The starting design was an antibody Fv modelled against a DUF2726 domain-containing protein from Cupriavidus basilensis, and it sat mainly along one helix of that target. Structures and outcomes alike were computed rather than measured, with each effect resting on a model's assessment of the interface.

Target: MTDRELQFFNVLRQALPQAQIFSQVSMSAIVEAKNKGKEGQAARARFSQKYVDYVICSPNCRVLYVIELDDRSHNSARAKKADATKDEILANAGIPLKRYSSVKMDVSTLAADFQQVVLAISAPPVVSGSISRTSP

Starting design: VH: EVQLVESGGGLVKPGGSLKLSCAASGFTLSDYLVSWVRQTPEKRLELVAHIIGNVDLTYYPDTVKGRFTISRDNAKNTLYLQMSSLKSEDTAMYYCTRVQGRHPAFHYWGQGTTLTVSS VL: DIVMTQSHKFMSTSVGDRVSITCKASQDIGSYLAWYQQRPGQSPKLLIYSASSRYTGVPDRFTGSGSGTDFTFTISSVQAEDLAVYYCQQDYSFRRTFGGGTKLEIK

Modelled complex:
């Protein structure tokens, strides 16, 4: 773990004392391919060997969301495309993602983002009129 | 309709314990952020505890951390606040509250139950 | 913690008057601010969420404005039933904090 990654890990622990925080997590640990056989192998290859910077979990290890620390020391089109690929994989798996551009994020901002992600997972939508929810 | 009904308040000596209940109806308790908020005799409002049901996350401010425990019984659709090591500054009206969806304000409030901590 | 300050503990007004109650946050909270009304002997009741959105059933005379650190709650034409204490509250994070309240007295 780099000094930069350790610094941000400590900020996250301070901001999110009620959560469990894991660093440098394989995407294979948090997503899976739905299809079996060759279609499933192709889907799995897209996230095999990929890592996320941090995973935020409930005390009983339910994955809540992923954090990527993108301090933007490089603004290449390739770096932006790689980030978009991770974003797509996590979105398709239904796992929220937050990107931060600095290890010096304010504790209150991190705590606010945590609340918004958790509320989005927890609360059913407010029903206004005849709106049907979809099942998974 | 959403209803929250608190009970279990009373008079307790310093150092004592008491458990408050909040019976919820019109919604499933475990689907929402639900909370205890207290109002002191000086009319100050203070968050006491949160529980977010479907992820089992809790939060306590430092003033009550280690002394109070929020919990729920999903079969009874009831929220609890277990209080121990009670102090005179815990004297307050205790409200049960619920957040609505993704809007984080306290949209629903019960009628409250009074705790008095006195010698 | 984010400190919420309501600089006036008491305000006196008459039916039909316009009154504004202020609330200041100790840091930028965006629009994560709610206003509650507590009439004598009653529980708090949500009036405004997200700084300016009226909750269901709240009369048009109640408005909220502001963002960042400075927020205002306005009653455009005070009614007798508006005798209450008004609280602001930030909900930027799970560590919600309330202002000290402003008691509106109706003459």
């Amino acid at each position: 773990m780099t000094d930069r990654e350790l610094q941000f890990f400590n900020v996250l622990r301070q901001a999110l004392p009620q959560a469990q925080i894991f660093s440098q997590v394989s995407m294979s640990a948090i997503v899976e391919a739905k299809n079996k056989g060759k279609e499933g192998q192709a889907a799995r290859a897209r996230f095999s060997q990929k890592y996320v910077d941090y995973v935020i979990c409930s005390p009983n290890c339910r994955v809540l969301y992923v954090i990527e620390l993108d301090d933007r020391s490089h603004n290449s089109a390739r770096a932006k495309k790689a980030d978009a690929t991770k974003d797509e994989i996590l979105a398709n798996a239904g796992i929220p993602l937050k990107r931060y551009s600095s290890v010096k994020m304010d504790v209150s901002t991190l705590a606010a983002d945590f609340q918004q992600v958790v509320l989005a997972i927890s609360a059913p939508p407010v029903v206004s009129g005849s709106i049907s929810r979809t099942s998974p | 309709e959403v209803q929250l009904v608190e009970s279990g308040g009373g008079l307790v000596k310093p150092g004592g314990s008491l458990k408050l209940s909040c019976a919820a109806s019109g919604f499933t308790l475990s689907d929402y952020l639900v909370s205890w908020v207290r109002q002191t005799p000086e009319k100050r409002l203070e968050l006491v505890a949160h529980i977010i049901g479907n992820v089992d996350l809790t939060y306590y401010p430092d003033t009550v951390k280690g002394r109070f425990t929020i919990s729920r019984d999903n079969a009874k659709n009831t929220l609890y606040l277990q209080m121990s090591s009670l102090k005179s500054e815990d004297t307050a009206m205790y409200y049960c509250t619920r957040v609505q969806g993704r809007h984080p304000a306290f949209h629903y409030w019960g009628q409250g139950t009074t705790l008095t901590v006195s010698s | 913690d984010i400190v919420m300050t309501q600089s006036h503990k008491f305000m006196s007004t008459s039916v039909g008057d316009r009154v504004s109650i202020t609330c200041k946050a100790s840091q930028d909270i965006g629009s994560y601010l709610a206003w509650y009304q507590q009439r004598p002997g009653q529980s708090p009741k949500l009036l405004i969420y997200s700084a300016s959105s009226r909750y269901t059933g709240v009369p048009d005379r109640f408005t909220g404005s502001g963002s960042g650190t400075d927020f205002t709650f306005t009653i455009s034409s005070v009614q007798a039933e508006d005798l209450a204490v008004y609280y602001c509250q930030q909900d930027y994070s799970f560590r919600r904090t309330f202002g000290g309240g402003t008691k509106l007295e109706i003459k």

Residues are numbered sequentially along each chain. Light-chain CDR-L3 held the early and middle part of the helix: Y92 lay against target S108, F94 covered target F114, Q115 and V118, and D91, Y92 and R96 hydrogen-bonded to target Q115, the first two through backbone bonds. Further along, heavy-chain I52, L33 and R102 met target V118, L119 and A120 respectively, while heavy-chain D31 and Y32 rested on target P124.

Beside the helix, heavy-chain V55 touched target L64, heavy-chain L57 bridged target S58, P59 and V118, and heavy-chain N54 made a backbone hydrogen bond to target R62. Each step was compared with the best design so far, called the reference.

The first step made heavy-chain D31->N and R102->F. The predicted affinity trailed that of the reference by a wide margin. The old residues had met target P124 and A120, but the variant could not be placed reliably. Both changes removed a charge, and either could have been responsible.

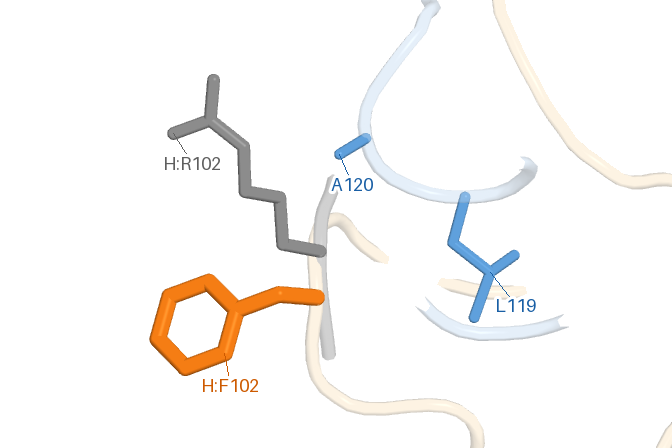
Heavy-chain R102->F near target L119 and A120, with the old side chain gray, the new one orange and target residues blue. Throughout, dashed lines are the polar contacts of just the one model drawn; the text counts only contacts that most of the models share.

With heavy-chain L33->I and T58->W, the modelled bond with the target was weaker than in the reference, and the pose was uncertain. Heavy-chain L33 had rested against target L119, whereas T58 had no steady contact. Branching closer to the backbone at 33 may have spoiled the fit, or tryptophan may have disturbed CDR-H2.

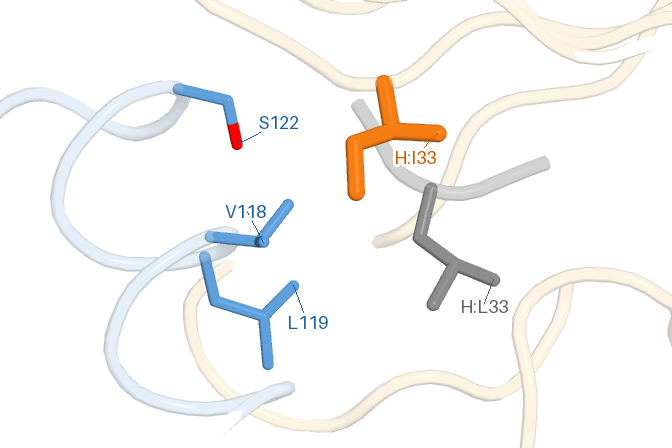
Heavy-chain L33->I with target V118, L119 and S122.

Heavy-chain V55->Q and R102->Y were predicted to destabilize the complex severely. No dependable pose emerged. Glutamine put a polar amide where valine had met the nonpolar target L64, and tyrosine put a rigid ring in place of the flexible, charged chain beside target A120.

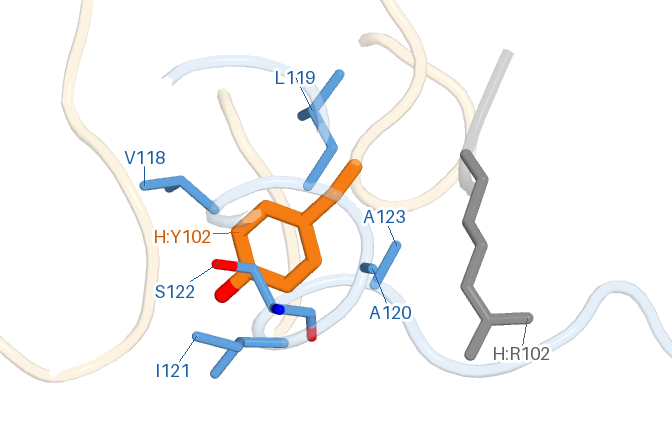
Heavy-chain R102->Y, overlaid on the earlier pose, with target residues V118 through A123.

Binding was next examined for heavy-chain L57->Y with P104->V, and the prediction was a large loss. Leucine had spanned target S58, P59 and V118, while the CDR-H3 proline had grazed target Q115, Q116 and L119. The variant had no settled placement to explain the loss, though removing proline may have loosened the loop.

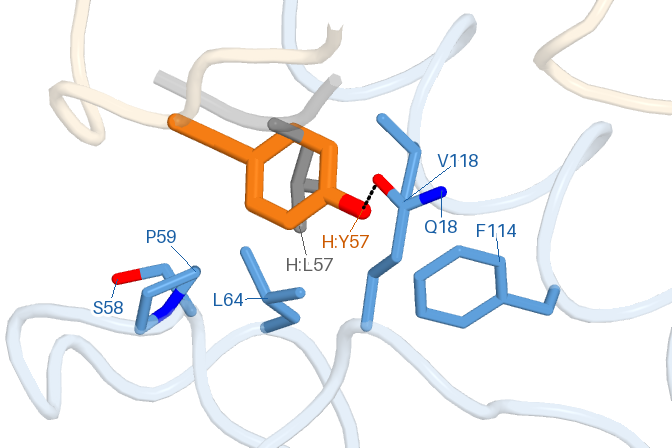
Heavy-chain L57->Y among target Q18, S58, P59, L64, F114 and V118.

The expected affinity conferred by heavy-chain G101->N and light-chain S93->G fell below that of the reference. Heavy-chain position 101 traded faint contact with target L119 and A123 for faint contact with L119 and S122. Light-chain position 93 still only brushed target A111 and Q115. Heavy-chain D56 gained a hydrogen bond to target N60, but heavy-chain R102 left target A120. Removing one glycine and adding another may have altered how both loops lay.

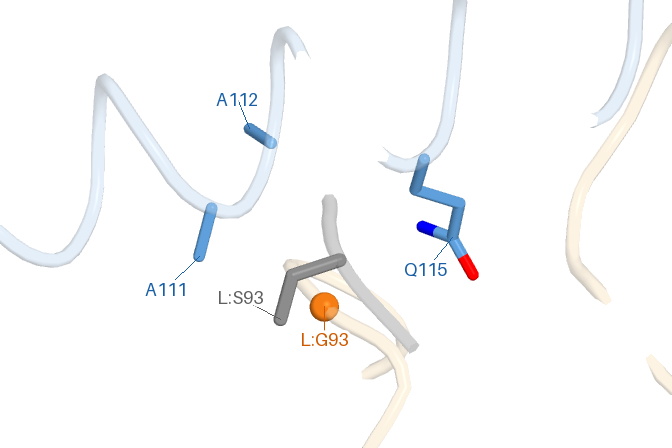
Light-chain S93->G beside target A111, A112 and Q115.

In the light-chain Q27->R and F94->H variant, the predicted bond was weaker than in the reference. Glutamine had only skimmed target S108, whereas phenylalanine had covered target F114, Q115 and V118. The new pose was unresolved, but a smaller, more polar ring plausibly suited that largely hydrophobic patch less well.

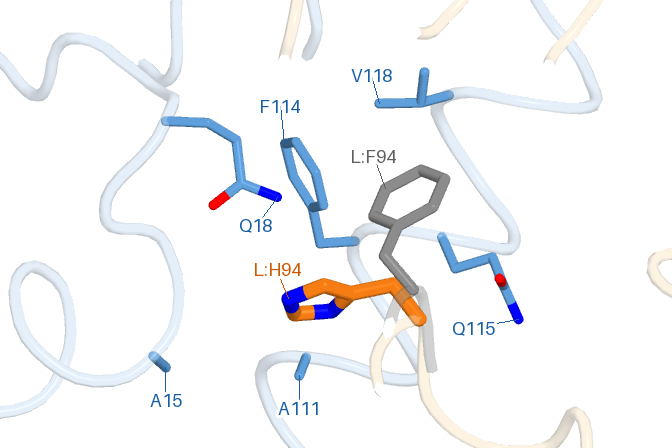
Light-chain F94->H with target A15, Q18, A111, F114, Q115 and V118.

Heavy-chain L57->D and P104->D greatly destabilized the modelled complex, leaving no trustworthy pose. The old residues had lain near target V118 and L119 respectively. Carboxylates are costly to bury against such nonpolar side chains, which could have mattered at either site.

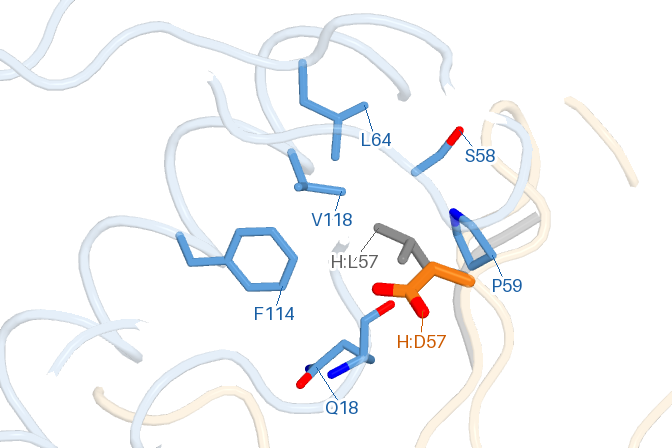
Heavy-chain L57->D, overlaid on the earlier pose, with target Q18, S58, P59, L64, F114 and V118.

For heavy-chain V99->N with R102->K, the computed result was a gain in binding over the reference. Lysine kept both the positive charge and the contact with target A120. Asparagine lightly touched target L119, where valine had made no steady contact.

Heavy-chain P104 now settled against target Q115 and L119, and light-chain F94 also reached L119, although light-chain R96 lost its hydrogen bond to Q115. CDR-H3 seemed to sit more snugly on the helix, though neither change could be credited alone. Both were carried forward in the new reference.

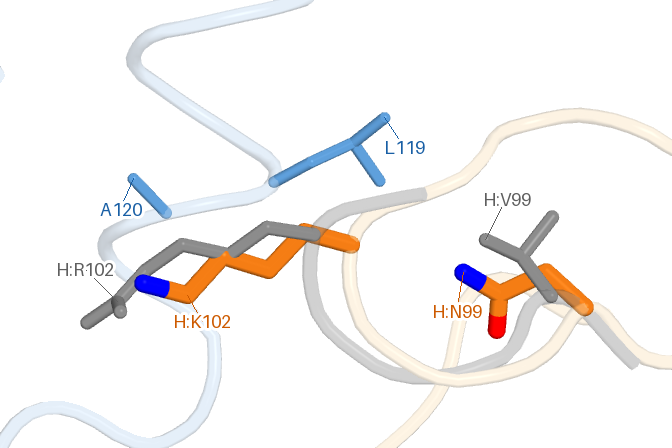
Heavy-chain R102->K and V99->N with target L119 and A120.

The affinity predicted for heavy-chain N99->T with P104->E was far below that of the reference. Asparagine had grazed target L119 and proline had fitted against target Q115 and L119, but the variant's position was uncertain. This was the third replacement of that proline to accompany a large loss, suggesting a need for its compact, rigid ring.

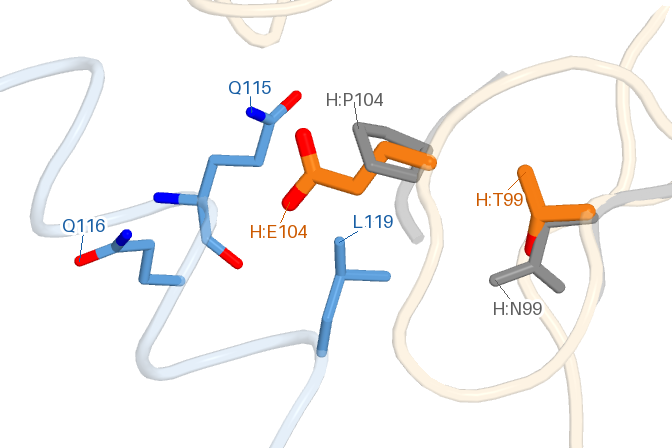
Heavy-chain P104->E and N99->T, overlaid on the earlier pose, with target Q115, Q116 and L119.

With heavy-chain L57->I and light-chain S93->N, the computed bond was weaker than in the reference. Isoleucine kept target Q18, S58, P59 and F114 but lost L64 and V118. Asparagine added target A112 to serine's contact with A111. Neighbouring light-chain Y92 gained contact and a hydrogen bond with target T109 but gave up its backbone bond to Q115. The lost contacts in the middle of the site may have outweighed the new ones at its edge.

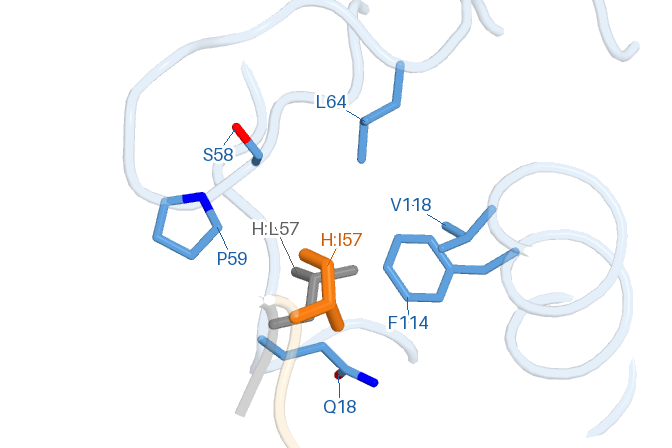
Heavy-chain L57->I with target Q18, S58, P59, L64, F114 and V118.

Light-chain Y32->R and F94->K were predicted to destabilize the complex sharply. Tyrosine had hydrogen-bonded to target Q116. Phenylalanine had covered target F114, Q115, V118 and L119, with a backbone bond to Q115. No reliable pose remained, and lysine seemed a poor match for so hydrophobic a surface.

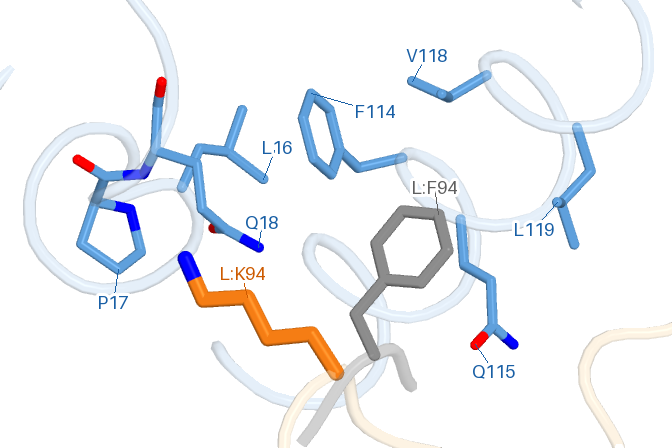
Light-chain F94->K, overlaid on the earlier pose, with target L16, P17, Q18, F114, Q115, V118 and L119.

Modelled binding for heavy-chain L57->W with light-chain Y32->M came out about level with the reference. Tryptophan kept only target F114 from leucine's broad nonpolar contact, but hydrogen-bonded to the backbone of target Q18. Methionine lost tyrosine's bond to target Q116, and heavy-chain P104 slipped off target Q115. Meanwhile heavy-chain Y60 gained a backbone bond to target Q18, and light-chain R96 regained target Q115. Gains and losses apparently cancelled, and the reference stayed.

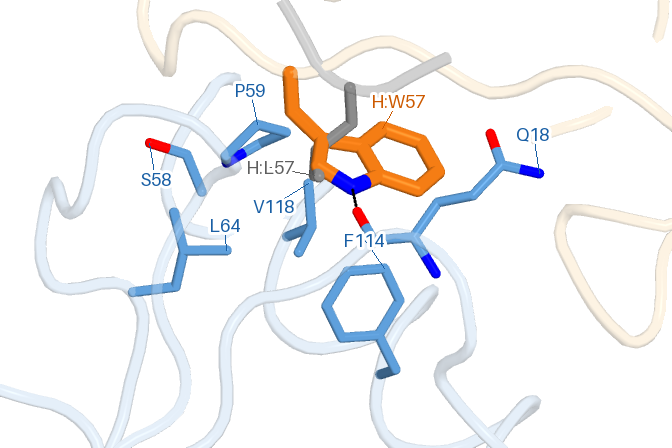
Heavy-chain L57->W among target Q18, S58, P59, L64, F114 and V118.

The predicted affinity with heavy-chain L57->S and K102->M trailed the reference badly, and the variant could not be positioned with confidence. Serine was probably too small to fill leucine's place between target P59, L64, F114 and V118. Methionine offered a flexible chain beside target A120 but lacked lysine's charge.

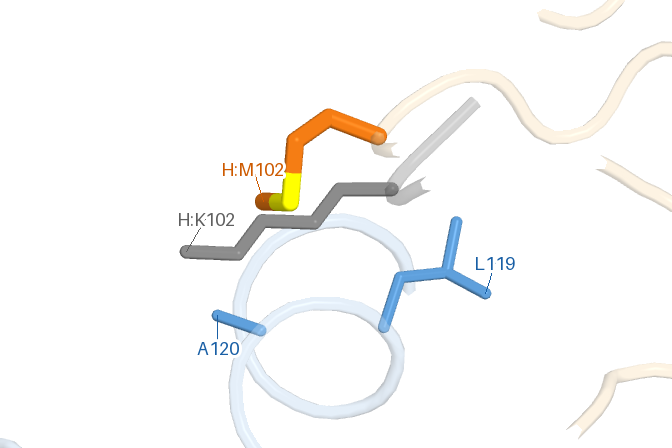
Heavy-chain K102->M, overlaid on the earlier pose, with target L119 and A120.

In the heavy-chain V55->L and light-chain D91->N variant, the expected bond was stronger than in the reference. Leucine kept valine's contacts with target R62 and L64, and asparagine kept the backbone bond to target Q115. Light-chain R96 recovered its hydrogen bond to Q115, while heavy-chain P104 lost contact with it. Leucine may have filled its site better, or removing the acid may have freed R96, but the contacts did not settle this. The variant became the reference.

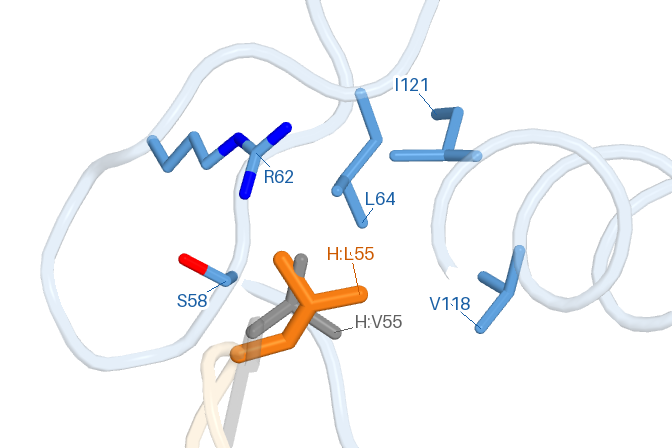
Heavy-chain V55->L with target S58, R62, L64, V118 and I121.

Heavy-chain L57->I and light-chain S93->Y were predicted to stabilize the complex relative to that reference. Isoleucine kept target Q18, F114 and V118 and exchanged P59 for S58. Tyrosine extended serine's contact with target A111 to S108, plausibly by laying its ring along the helix. Heavy-chain L55 also reached target I121, and heavy-chain N54 regained its backbone bond to target R62.

The same isoleucine had accompanied a loss earlier, but both its partner change and the reference differed, so tyrosine could not take sole credit. Both changes were kept.

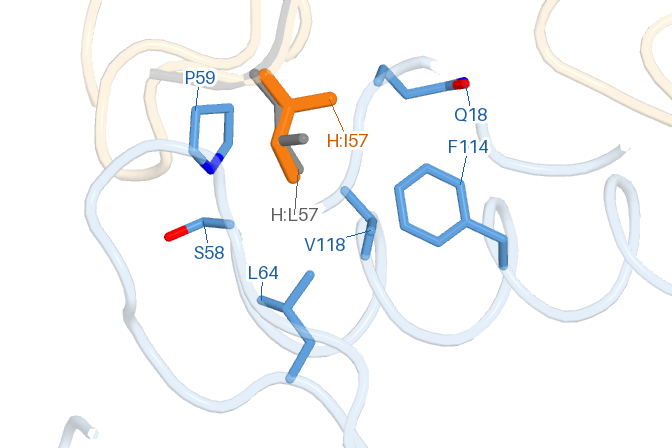
Heavy-chain L57->I beside target Q18, S58, P59, L64, F114 and V118.

This design was the best overall, carrying heavy-chain V55->L, L57->I, V99->N and R102->K with light-chain D91->N and S93->Y. Its predicted binding was far better than that of the start, and its interface was modelled with moderate confidence.

Final design: VH: EVQLVESGGGLVKPGGSLKLSCAASGFTLSDYLVSWVRQTPEKRLELVAHIIGNLDITYYPDTVKGRFTISRDNAKNTLYLQMSSLKSEDTAMYYCTRNQGKHPAFHYWGQGTTLTVSS VL: DIVMTQSHKFMSTSVGDRVSITCKASQDIGSYLAWYQQRPGQSPKLLIYSASSRYTGVPDRFTGSGSGTDFTFTISSVQAEDLAVYYCQQNYYFRRTFGGGTKLEIK

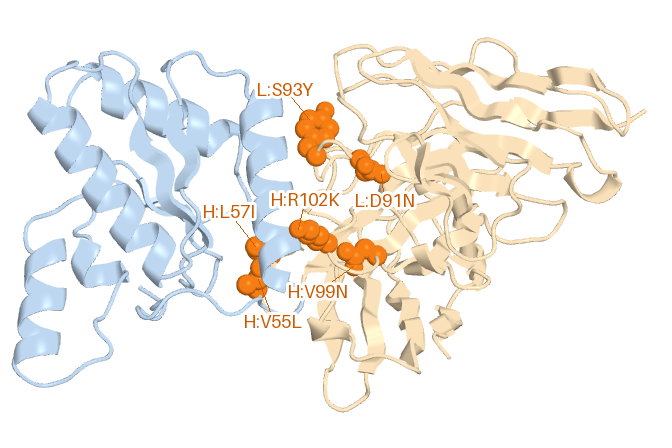
The whole final complex, with the target pale blue, the binder pale orange and side chains that differ from the start as orange spheres.

The predictions favored a binder that covered the hydrophobic face of the target helix, F114, V118 and L119, using light-chain F94 and aliphatic side chains at heavy-chain 33, 52 and 57. Tryptophan at 57 was tolerated in one pairing. Leucine at heavy-chain 55 extended this cover to target L64 and I121. Target Q115 was the polar anchor, held by backbone bonds involving light-chain 91, 92 and 94 and by light-chain R96. Tyrosines at light-chain 92 and 93 covered target S108, A111 and A112, and light-chain Q27 and Y32 hydrogen-bonded to target S108 and Q116.

In CDR-H3, the predictions favored proline at 104 and a positive side chain at 102, next to target A120. They disfavored replacing that proline, removing that charge, or putting small polar or charged residues at heavy-chain 57, glutamine at heavy-chain 55, or histidine or lysine at light-chain 94. Because every change came in a pair, these preferences remained inferences.